# Designing a minibinder for MoaE, one change at a time

The target is the molybdenum cofactor biosynthesis protein MoaE from *Aphanocapsa feldmannii*, possibly shown here as a single domain. MoaE is the large subunit of molybdopterin synthase, an enzyme on the pathway to the molybdenum cofactor.

Target sequence: MQPPSRLDLDLALCDRPFAPYPLLAQWSGGDWAAEAHFIGRMRGVGERGQDLQALEVEHYPGMTERMLEALAREEAARCGARRILLRHCVGQVAPGEAIVLLAVAAERRGQAIETCRRLLERLKHDAPFWKKEVGPAGQHWVRTNSGYEPSSGPLAPL

The site combines several kinds of surface. Target helices supply the greasy residues M63, M67 and A70 along with charged R66, K124 and D126. Strands add E56, E58, K131, K132 and two tryptophans, W130 and W141. Loops bring H59, Y60, P128, F129 and R143.

The binder is an 86-residue minibinder.

Starting binder sequence: MEDDLVEIEFISGGKKLKMKVLRAQAQRLKKFLKFMKKNENGSVEIEEEDDENSIKVKLKASAEFIEEFEKFLKKLAEKGFDFYII

Folding the sequences together gives this model.
């Protein structure tokens, strides 16, 4: 039996600021019992403690969306997700603004949580985003996307 | 600056585009190109040769794709994403 090919995928790149909670309110609910949500926001302070004014996000138009769709469908098939809402910024993002919104709905909590976790890792490593932090101290390319660092001290213990 | 810059060379037909980029940028470009190869059904062919200080990527693709890809790389360089055309 082939895996279900039906995934309710609502995916878009945002070249203007977007508000995660209204999007979630419109998307959330329905037929699936479990949801997992993640919101990534731009930091106001860079890795060296410097103030930041913007994050610039560049991408390859057209192909970025196709890559993100492929990643989402692969992880949904692997983990059993039934609905995905994905928004990712492109262009300039100000401190406190959303960079990414990911919501996953599934029959069971493990499916929703695992799809969400895995897709975020795929976005970090495989998505064709080039990010640059801009501030009074200058411009710096972001070598790695923001993410959970298990050995990062107080923020790691759960 | 102890940035890990590498030389990456894109070769298509008789044309070459050489750049110095951060290693992480080079790896991201390679992943992007591998996705293009997988999803374009033979319209983009890629051959890679890597060593410690340089990466060579042979591209076999339409002239249109090569032109658009070069424009994209030049855009990244012009916008200060630490792409340096040689």
């Amino acid at each position: 039996m082939q895996p279900p090919s039906r995934l309710d995928l609502d995916l878009a790149l945002c070249d203007r600021p977007f508000a995660p909670y209204p999007l979630l309110a419109q998307w959330s609910g329905g037929d699936w019992a479990a949801e997992a949500h993640f919101i990534g926001r731009m930091r106001g302070v860079g890795e060296r403690g410097q103030d930041l004014q913007a994050l610039e996000v560049e991408h390859y138009p057209g192909m970025t969306e196709r890559m993100l769709e492929a990643l989402a469908r692969e992880e949904a098939a692997r983990c059993g997700a039934r609905r995905i809402l994905l928004r990712h910024c492109v262009g300039q993002v100000a401190p406190g603004e959303a960079i990414v919104l990911l919501a996953v709905a599934a029959e069971r909590r493990g499916q929703a949580i695992e799809t969400c976790r895995r897709l975020l890792e795929r976005l970090k490593h495989d998505a064709p985003f080039w990010k640059k932090e801009v501030g009074p101290a200058g411009q710096h390319w972001v070598r790695t996307n923001s993410g959970y660092e298990p050995s990062s001290g107080p923020l790691a213990p759960l | 600056m102890e940035d890990d810059l590498v030389e990456i060379e894109f070769i298509s037909g008789g044309k070459k585009l050489k750049m110095k980029v951060l290693r992480a940028q080079a790896q991201r470009l390679k992943k992007f190109l591998k996705f293009m190869k997988k999803n374009e059904n033979g319209s983009v062919e890629i051959e890679e040769e890597d060593d410690e200080n340089s990466i060579k990527v042979k591209l076999k693709a339409s002239a249109e794709f090569i032109e658009e890809f070069e424009k994209f790389l030049k855009k990244l360089a012009e916008k200060g994403f630490d792409f340096y055309i040689i």

In the starting model, binder helix 1 lies across the site, with F32 and F35 on the methionines and R28 beside W130. Helix 2 brings F72, L76 and two lysines that pair with target E58, and the C-terminal loop adds F81 and F83. Everything here is computed: the structures are models, and each verdict reflects a predicted interface, not a measured affinity. At every step, a change is compared with the parent, the best design so far.

## Helix 1 and the C-terminal loop

Step 1 was R28K+F81I, one change in helix 1 and one in the C-terminal loop. The pair was predicted to be neutral for binding, so the parent stayed as it was. R28 had hydrogen-bonded to the backbone of target K124 and A127 and packed against W130. K28 kept W130 but bonded to the backbone of F129 instead. I81 held W130 and reached W141, but lost the contacts F81 had made with E58, K131 and K132. The two effects may have offset each other, though the pair alone cannot show that.

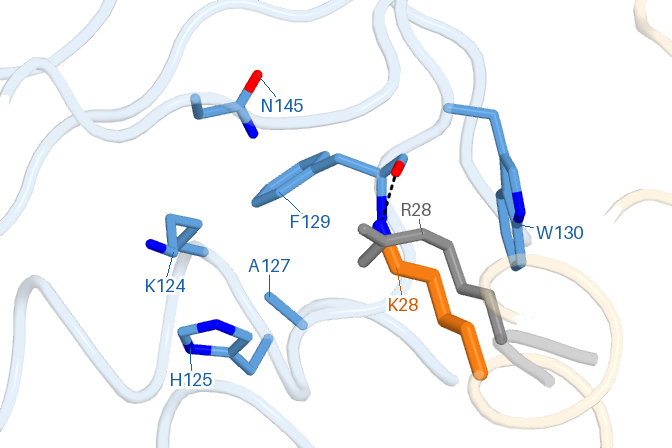
Close-up of R28K, with the old side chain in gray, the new one in orange and target residues, including K124, A127, F129 and W130, in blue. In every panel, a dashed line is a polar contact in that particular model; the text goes by what most predictions agree on, which may be fewer bonds.

## Strand 2

Step 2 was V21S, in strand 2. When introduced into this binder, V21S was predicted to improve binding to the target, and it was carried forward. Neither V21 nor S21 had a steady contact with the target. Elsewhere, binder F81 gained a contact with E56, while K38 lost its salt bridge with E74. Serine is smaller and more polar than valine, but the contacts don't explain why that helped.

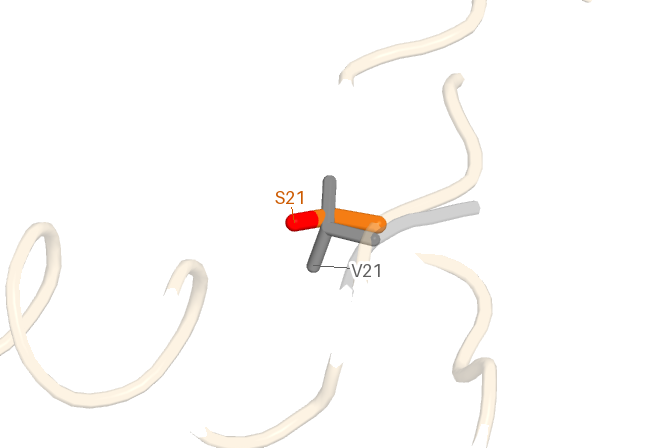
Close-up of V21S, where no target residue is near enough to be drawn.

## The helix 1 face

Step 3 was A24E+F32L, both in helix 1. Carrying the pair, the binder was predicted to be improved in binding relative to the parent, and both changes were kept. E24 came only lightly near target R143 and T144. L32 stayed on Y60 and M63, giving up P128 for M67. Binder D3 lost its salt bridge with R143, while R28 gained a hydrogen bond to the backbone of F129. A flexible aliphatic side chain may suit the methionines, but this step could not separate the two changes.

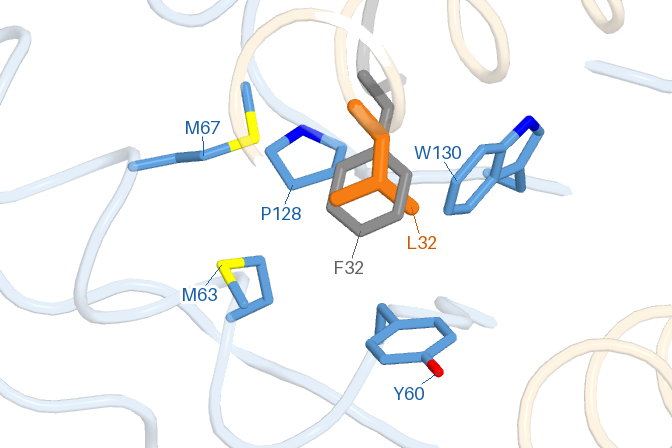
Close-up of F32L, with target residues Y60, M63, M67, P128 and W130.

Step 4 was L32F, which restored the earlier phenylalanine while leaving E24 in place. The change was predicted to hurt binding, and the parent kept L32. F32 returned to P128 and lost M67, while Q25 stopped packing on W130 and R28 lost its bond to the F129 backbone. This isolated position 32: with E24 present, leucine was favored, perhaps because the larger aromatic ring fits less easily here.

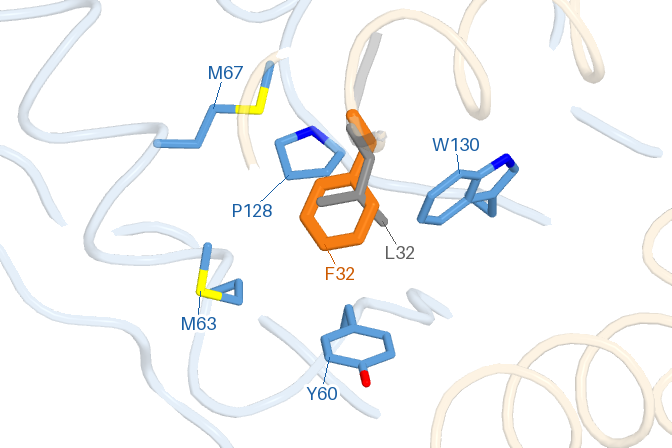
Close-up of L32F, with target residues Y60, M63, M67, P128 and W130.

Step 5 was Q25S+F35L, again in helix 1. When introduced into this binder, the pair was predicted to impair binding to the target, so neither change was kept. S25 made only slight contact with W130, where Q25 had packed. L35 still covered M63, R66 and M67 but lost A70, and the nearby E40 lost its salt bridge with R66. Both new side chains are smaller, which may have left the surface less well covered, but the blame cannot be divided between them.

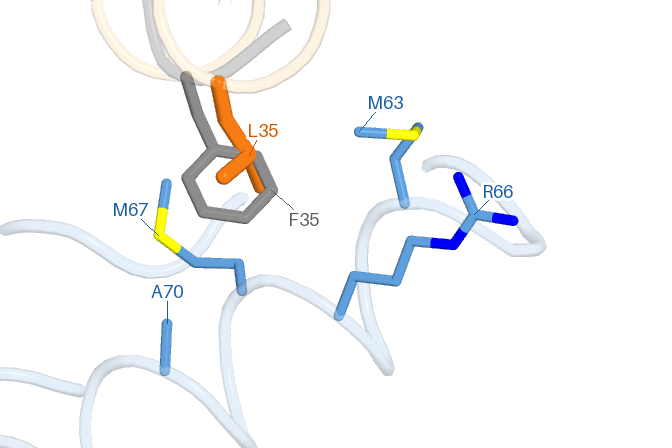
Close-up of F35L, with target residues M63, R66, M67 and A70.

Step 6 was R28K, this time alone. Carrying it, the binder was predicted to be improved in binding relative to the parent, and K28 was carried forward. R28 had been the busier residue, bonding to the backbone of K124, A127 and F129 and to T144, and packing on A127, P128, F129 and W130. K28 kept only the F129 backbone bond and the W130 packing. Lysine preserves the positive charge in a slimmer side chain, but the contact list, which shrank, doesn't account for the gain.

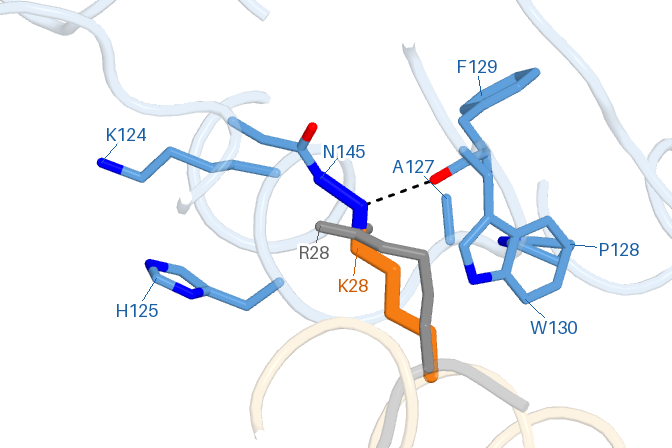
Close-up of R28K, with target residues including K124, A127, P128, F129 and W130.

Step 7 was L32F, now tried beside K28. The change was predicted to hurt binding badly, and L32 stayed. F32 touched everything L32 had touched and P128 as well, so lost packing at this position was not the problem. Instead, Q25 lost its backbone hydrogen bond to W130, and K31 lost its bond to the backbone of H125. The bulkier ring may have disturbed its neighbors.

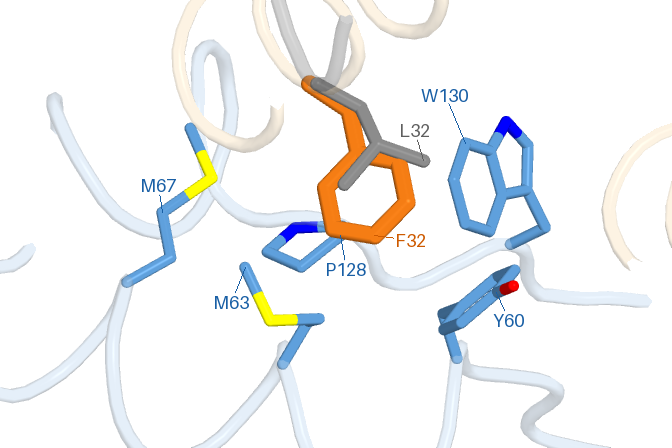
Close-up of L32F, with the old binder laid onto the new pose and target residues Y60, M63, M67, P128 and W130.

## Helix 2 over Y60 and W130

Step 8 was F72N, in helix 2. When introduced into this binder, F72N was predicted to impair binding to the target severely, so F72 remained. The phenylalanine had packed on H59, Y60 and W130. N72 kept Y60, adding a hydrogen bond to it, but lost the other two. New packing by L22 and Q25 on W141, and by E24 on R143, did not make up the difference. A small polar side chain is probably a poor substitute for an aromatic one here.

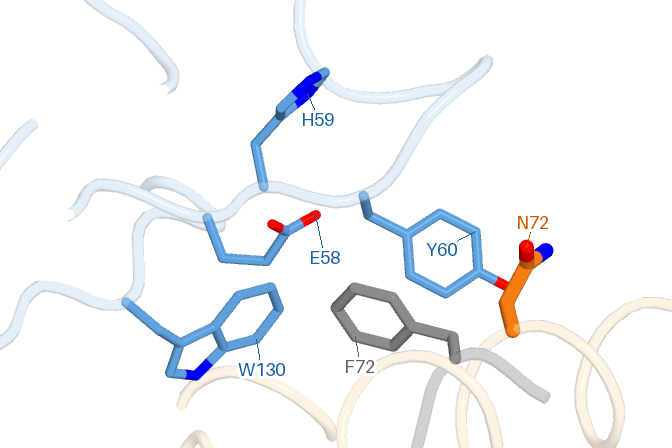
Close-up of F72N, with target residues E58, H59, Y60 and W130.

Step 9 was F72N+L76I, both in helix 2. Carrying the pair, the binder was predicted to be impaired in binding relative to the parent, though by less than with F72N alone, and neither change was kept. N72 again held only Y60, while I76 matched L76 on E58 and W130. K75 lost its contacts with E58, including a salt bridge. The shared F72N is the likelier source of the harm; L76I was never tested by itself.

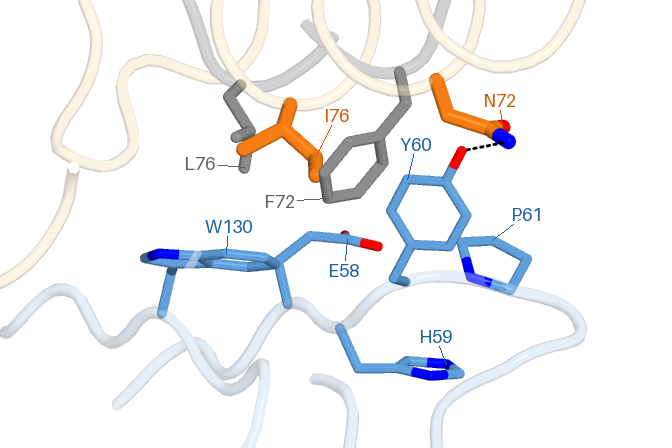
Close-up of F72N+L76I, with target residues E58, H59, Y60, P61 and W130.

## Position 32 of helix 1

Step 10 was L32W. The change was predicted to hurt binding badly, and the parent again kept L32. W32 packed on Y60, M67 and P128 but lost M63, and F35 lost M63 too. The bonds from Q25 to W130 and from K31 to the H125 backbone also disappeared. As with phenylalanine, a large aromatic side chain seems too bulky for this spot.

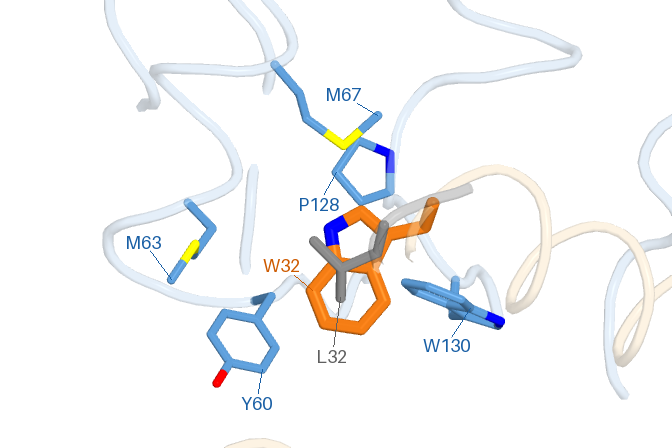
Close-up of L32W, with target residues Y60, M63, M67, P128 and W130.

## The C-terminal loop

Step 11 was D82E. When introduced into this binder, D82E was predicted to impair binding to the target, so D82 stayed. D82 had only grazed W141, whereas E82 packed on it. Against that gain, Q25 lost its backbone bond to W130. The charge is the same in both, so the extra length of glutamate may matter, but the contacts give no firm reason.

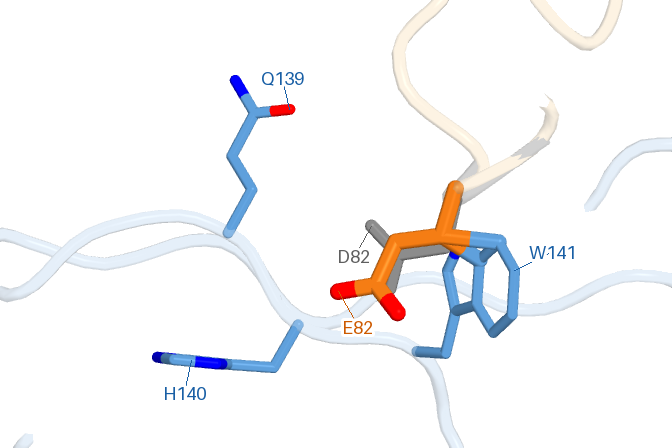
Close-up of D82E, with target residues Q139, H140 and W141.

Step 12 was F81V, one residue earlier in the loop. Carrying it, the binder was predicted to be impaired in binding relative to the parent, which kept F81. Phenylalanine had spanned E56, E58, W130, K131 and K132; V81 reached only E58 and W130. E24 gained a hydrogen bond to T144, without rescuing the design. The smaller side chain probably covers too little of this strand surface.

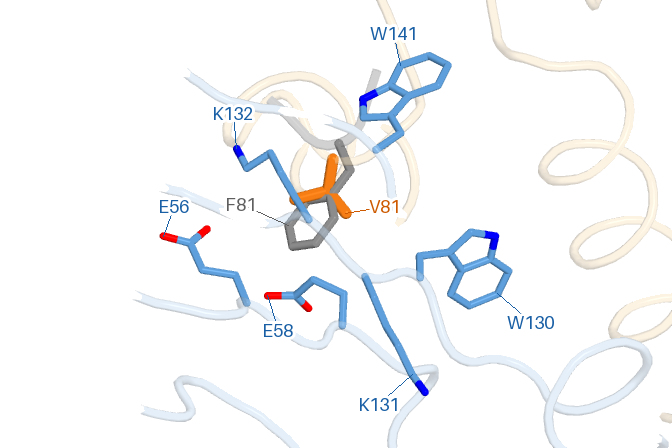
Close-up of F81V, with target residues E56, E58, W130, K131, K132 and W141.

## Helix 1 beside W130

Step 13 was K28E, which reverses the charge at position 28. The change was predicted to hurt binding, and K28 stayed. E28 still bonded to the F129 backbone and packed on W130, and it added P128. The binder's pose shifted, however: K31 lost its salt bridge with D126, L32 lost M67 and F35 lost A70. Losing the positive charge near D126 is a plausible cause.

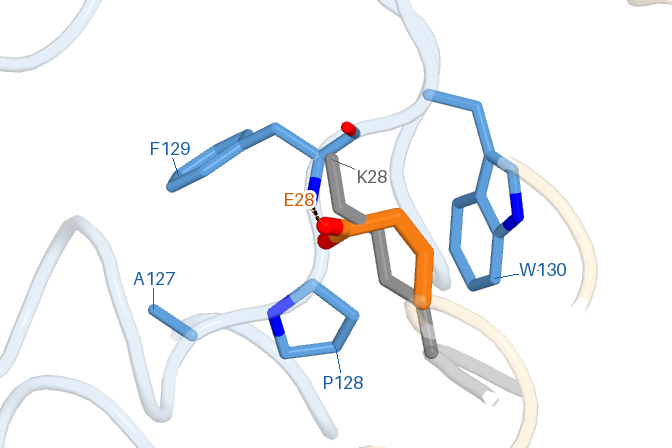
Close-up of K28E, with the old binder laid onto the new pose and target residues A127, P128, F129 and W130.

Step 14 was Q25F, one helical turn or so before K28. When introduced into this binder, Q25F was predicted to impair binding to the target, so Q25 remained. F25 kept the backbone bond to W130 and its packing there, and added W141. E24 also gained contacts with R143 and T144. Yet L76 and F83 both lost W130, and F81 lost E56. A bulky aromatic residue may crowd the others that share W130.

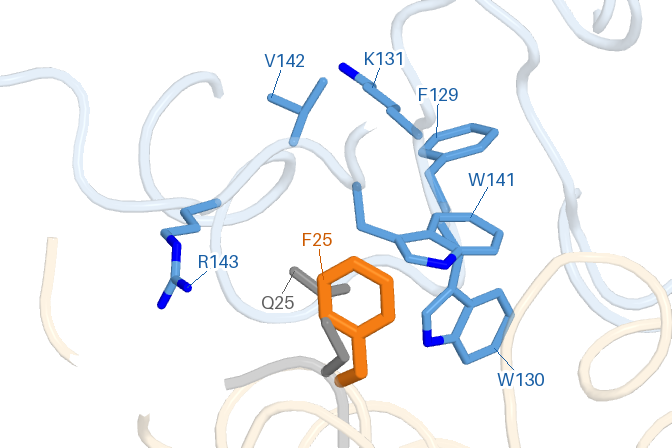
Close-up of Q25F, with target residues F129, W130, K131, W141, V142 and R143.

Step 15 was K28Y. Carrying it, the binder was predicted to be heavily impaired in binding relative to the parent, and K28 was retained. Y28 bonded to the backbone of D126 and A127 and packed on D126, P128 and W130, but the F129 backbone bond was gone. Q25 also lost its backbone bond to W130. Tyrosine is bulky and lacks lysine's positive charge, and either property could be at fault.

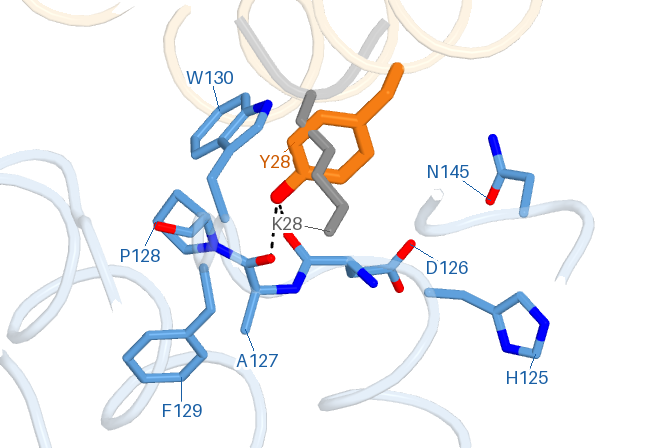
Close-up of K28Y, with target residues H125, D126, A127, P128, F129 and W130.

## The whole complex

The best design was therefore the parent left by step 6, which carries V21S, A24E, R28K and F32L. It was predicted to bind far better than the starting design, with a confident modelled interface.

Final binder sequence: MEDDLVEIEFISGGKKLKMKSLREQAQKLKKLLKFMKKNENGSVEIEEEDDENSIKVKLKASAEFIEEFEKFLKKLAEKGFDFYII

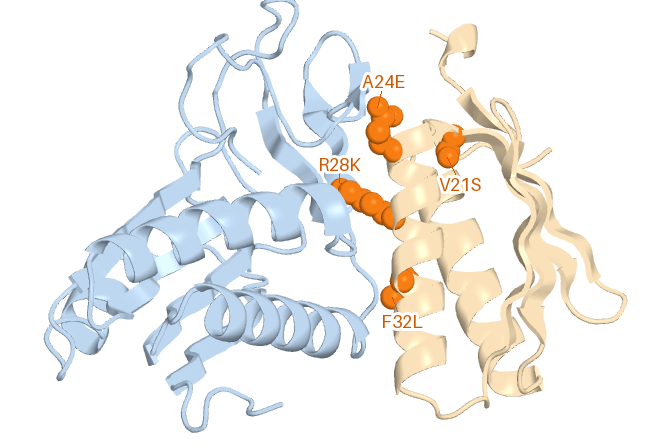
The whole final complex, with the target in pale blue, the binder in pale orange and the side chains that differ from the start shown as orange spheres.

## What this target wants from a binder

The predictions favor a greasy helix 1 face over Y60, M63 and M67, with leucine at position 32. Phenylalanine failed there twice and tryptophan once, even though both kept many contacts. F35 covers the neighboring M63, R66, M67 and A70; shrinking it coincided with a loss, but only alongside a change at Q25.

W130 is the shared center of the site, touched by Q25, K28, L29, F72, L76, F81 and F83. Position 28 favors a slim, positively charged side chain: lysine did better than arginine, and glutamate and tyrosine both did worse than lysine. Q25 is best left alone, since phenylalanine hurt there and serine appeared only in a losing pair.

Aromatic side chains are favored at F72 and F81. Asparagine at 72 and valine at 81 both gave up contacts and ranked worse, while isoleucine at 81 was tested only in a neutral pair. D82 also seems better left unlengthened.

Some points remain open. V21S helped without a visible reason, and A24E was never separated from F32L. The salt bridges from K31 to D126, from K75 and K79 to E58, and from E40 to R66 match opposite charges sensibly, but those binder residues were never changed, so their weight is unknown. The broadest lesson is to avoid judging a change by its own contacts alone: several side chains gained contacts of their own while the predicted binding of the whole design got worse.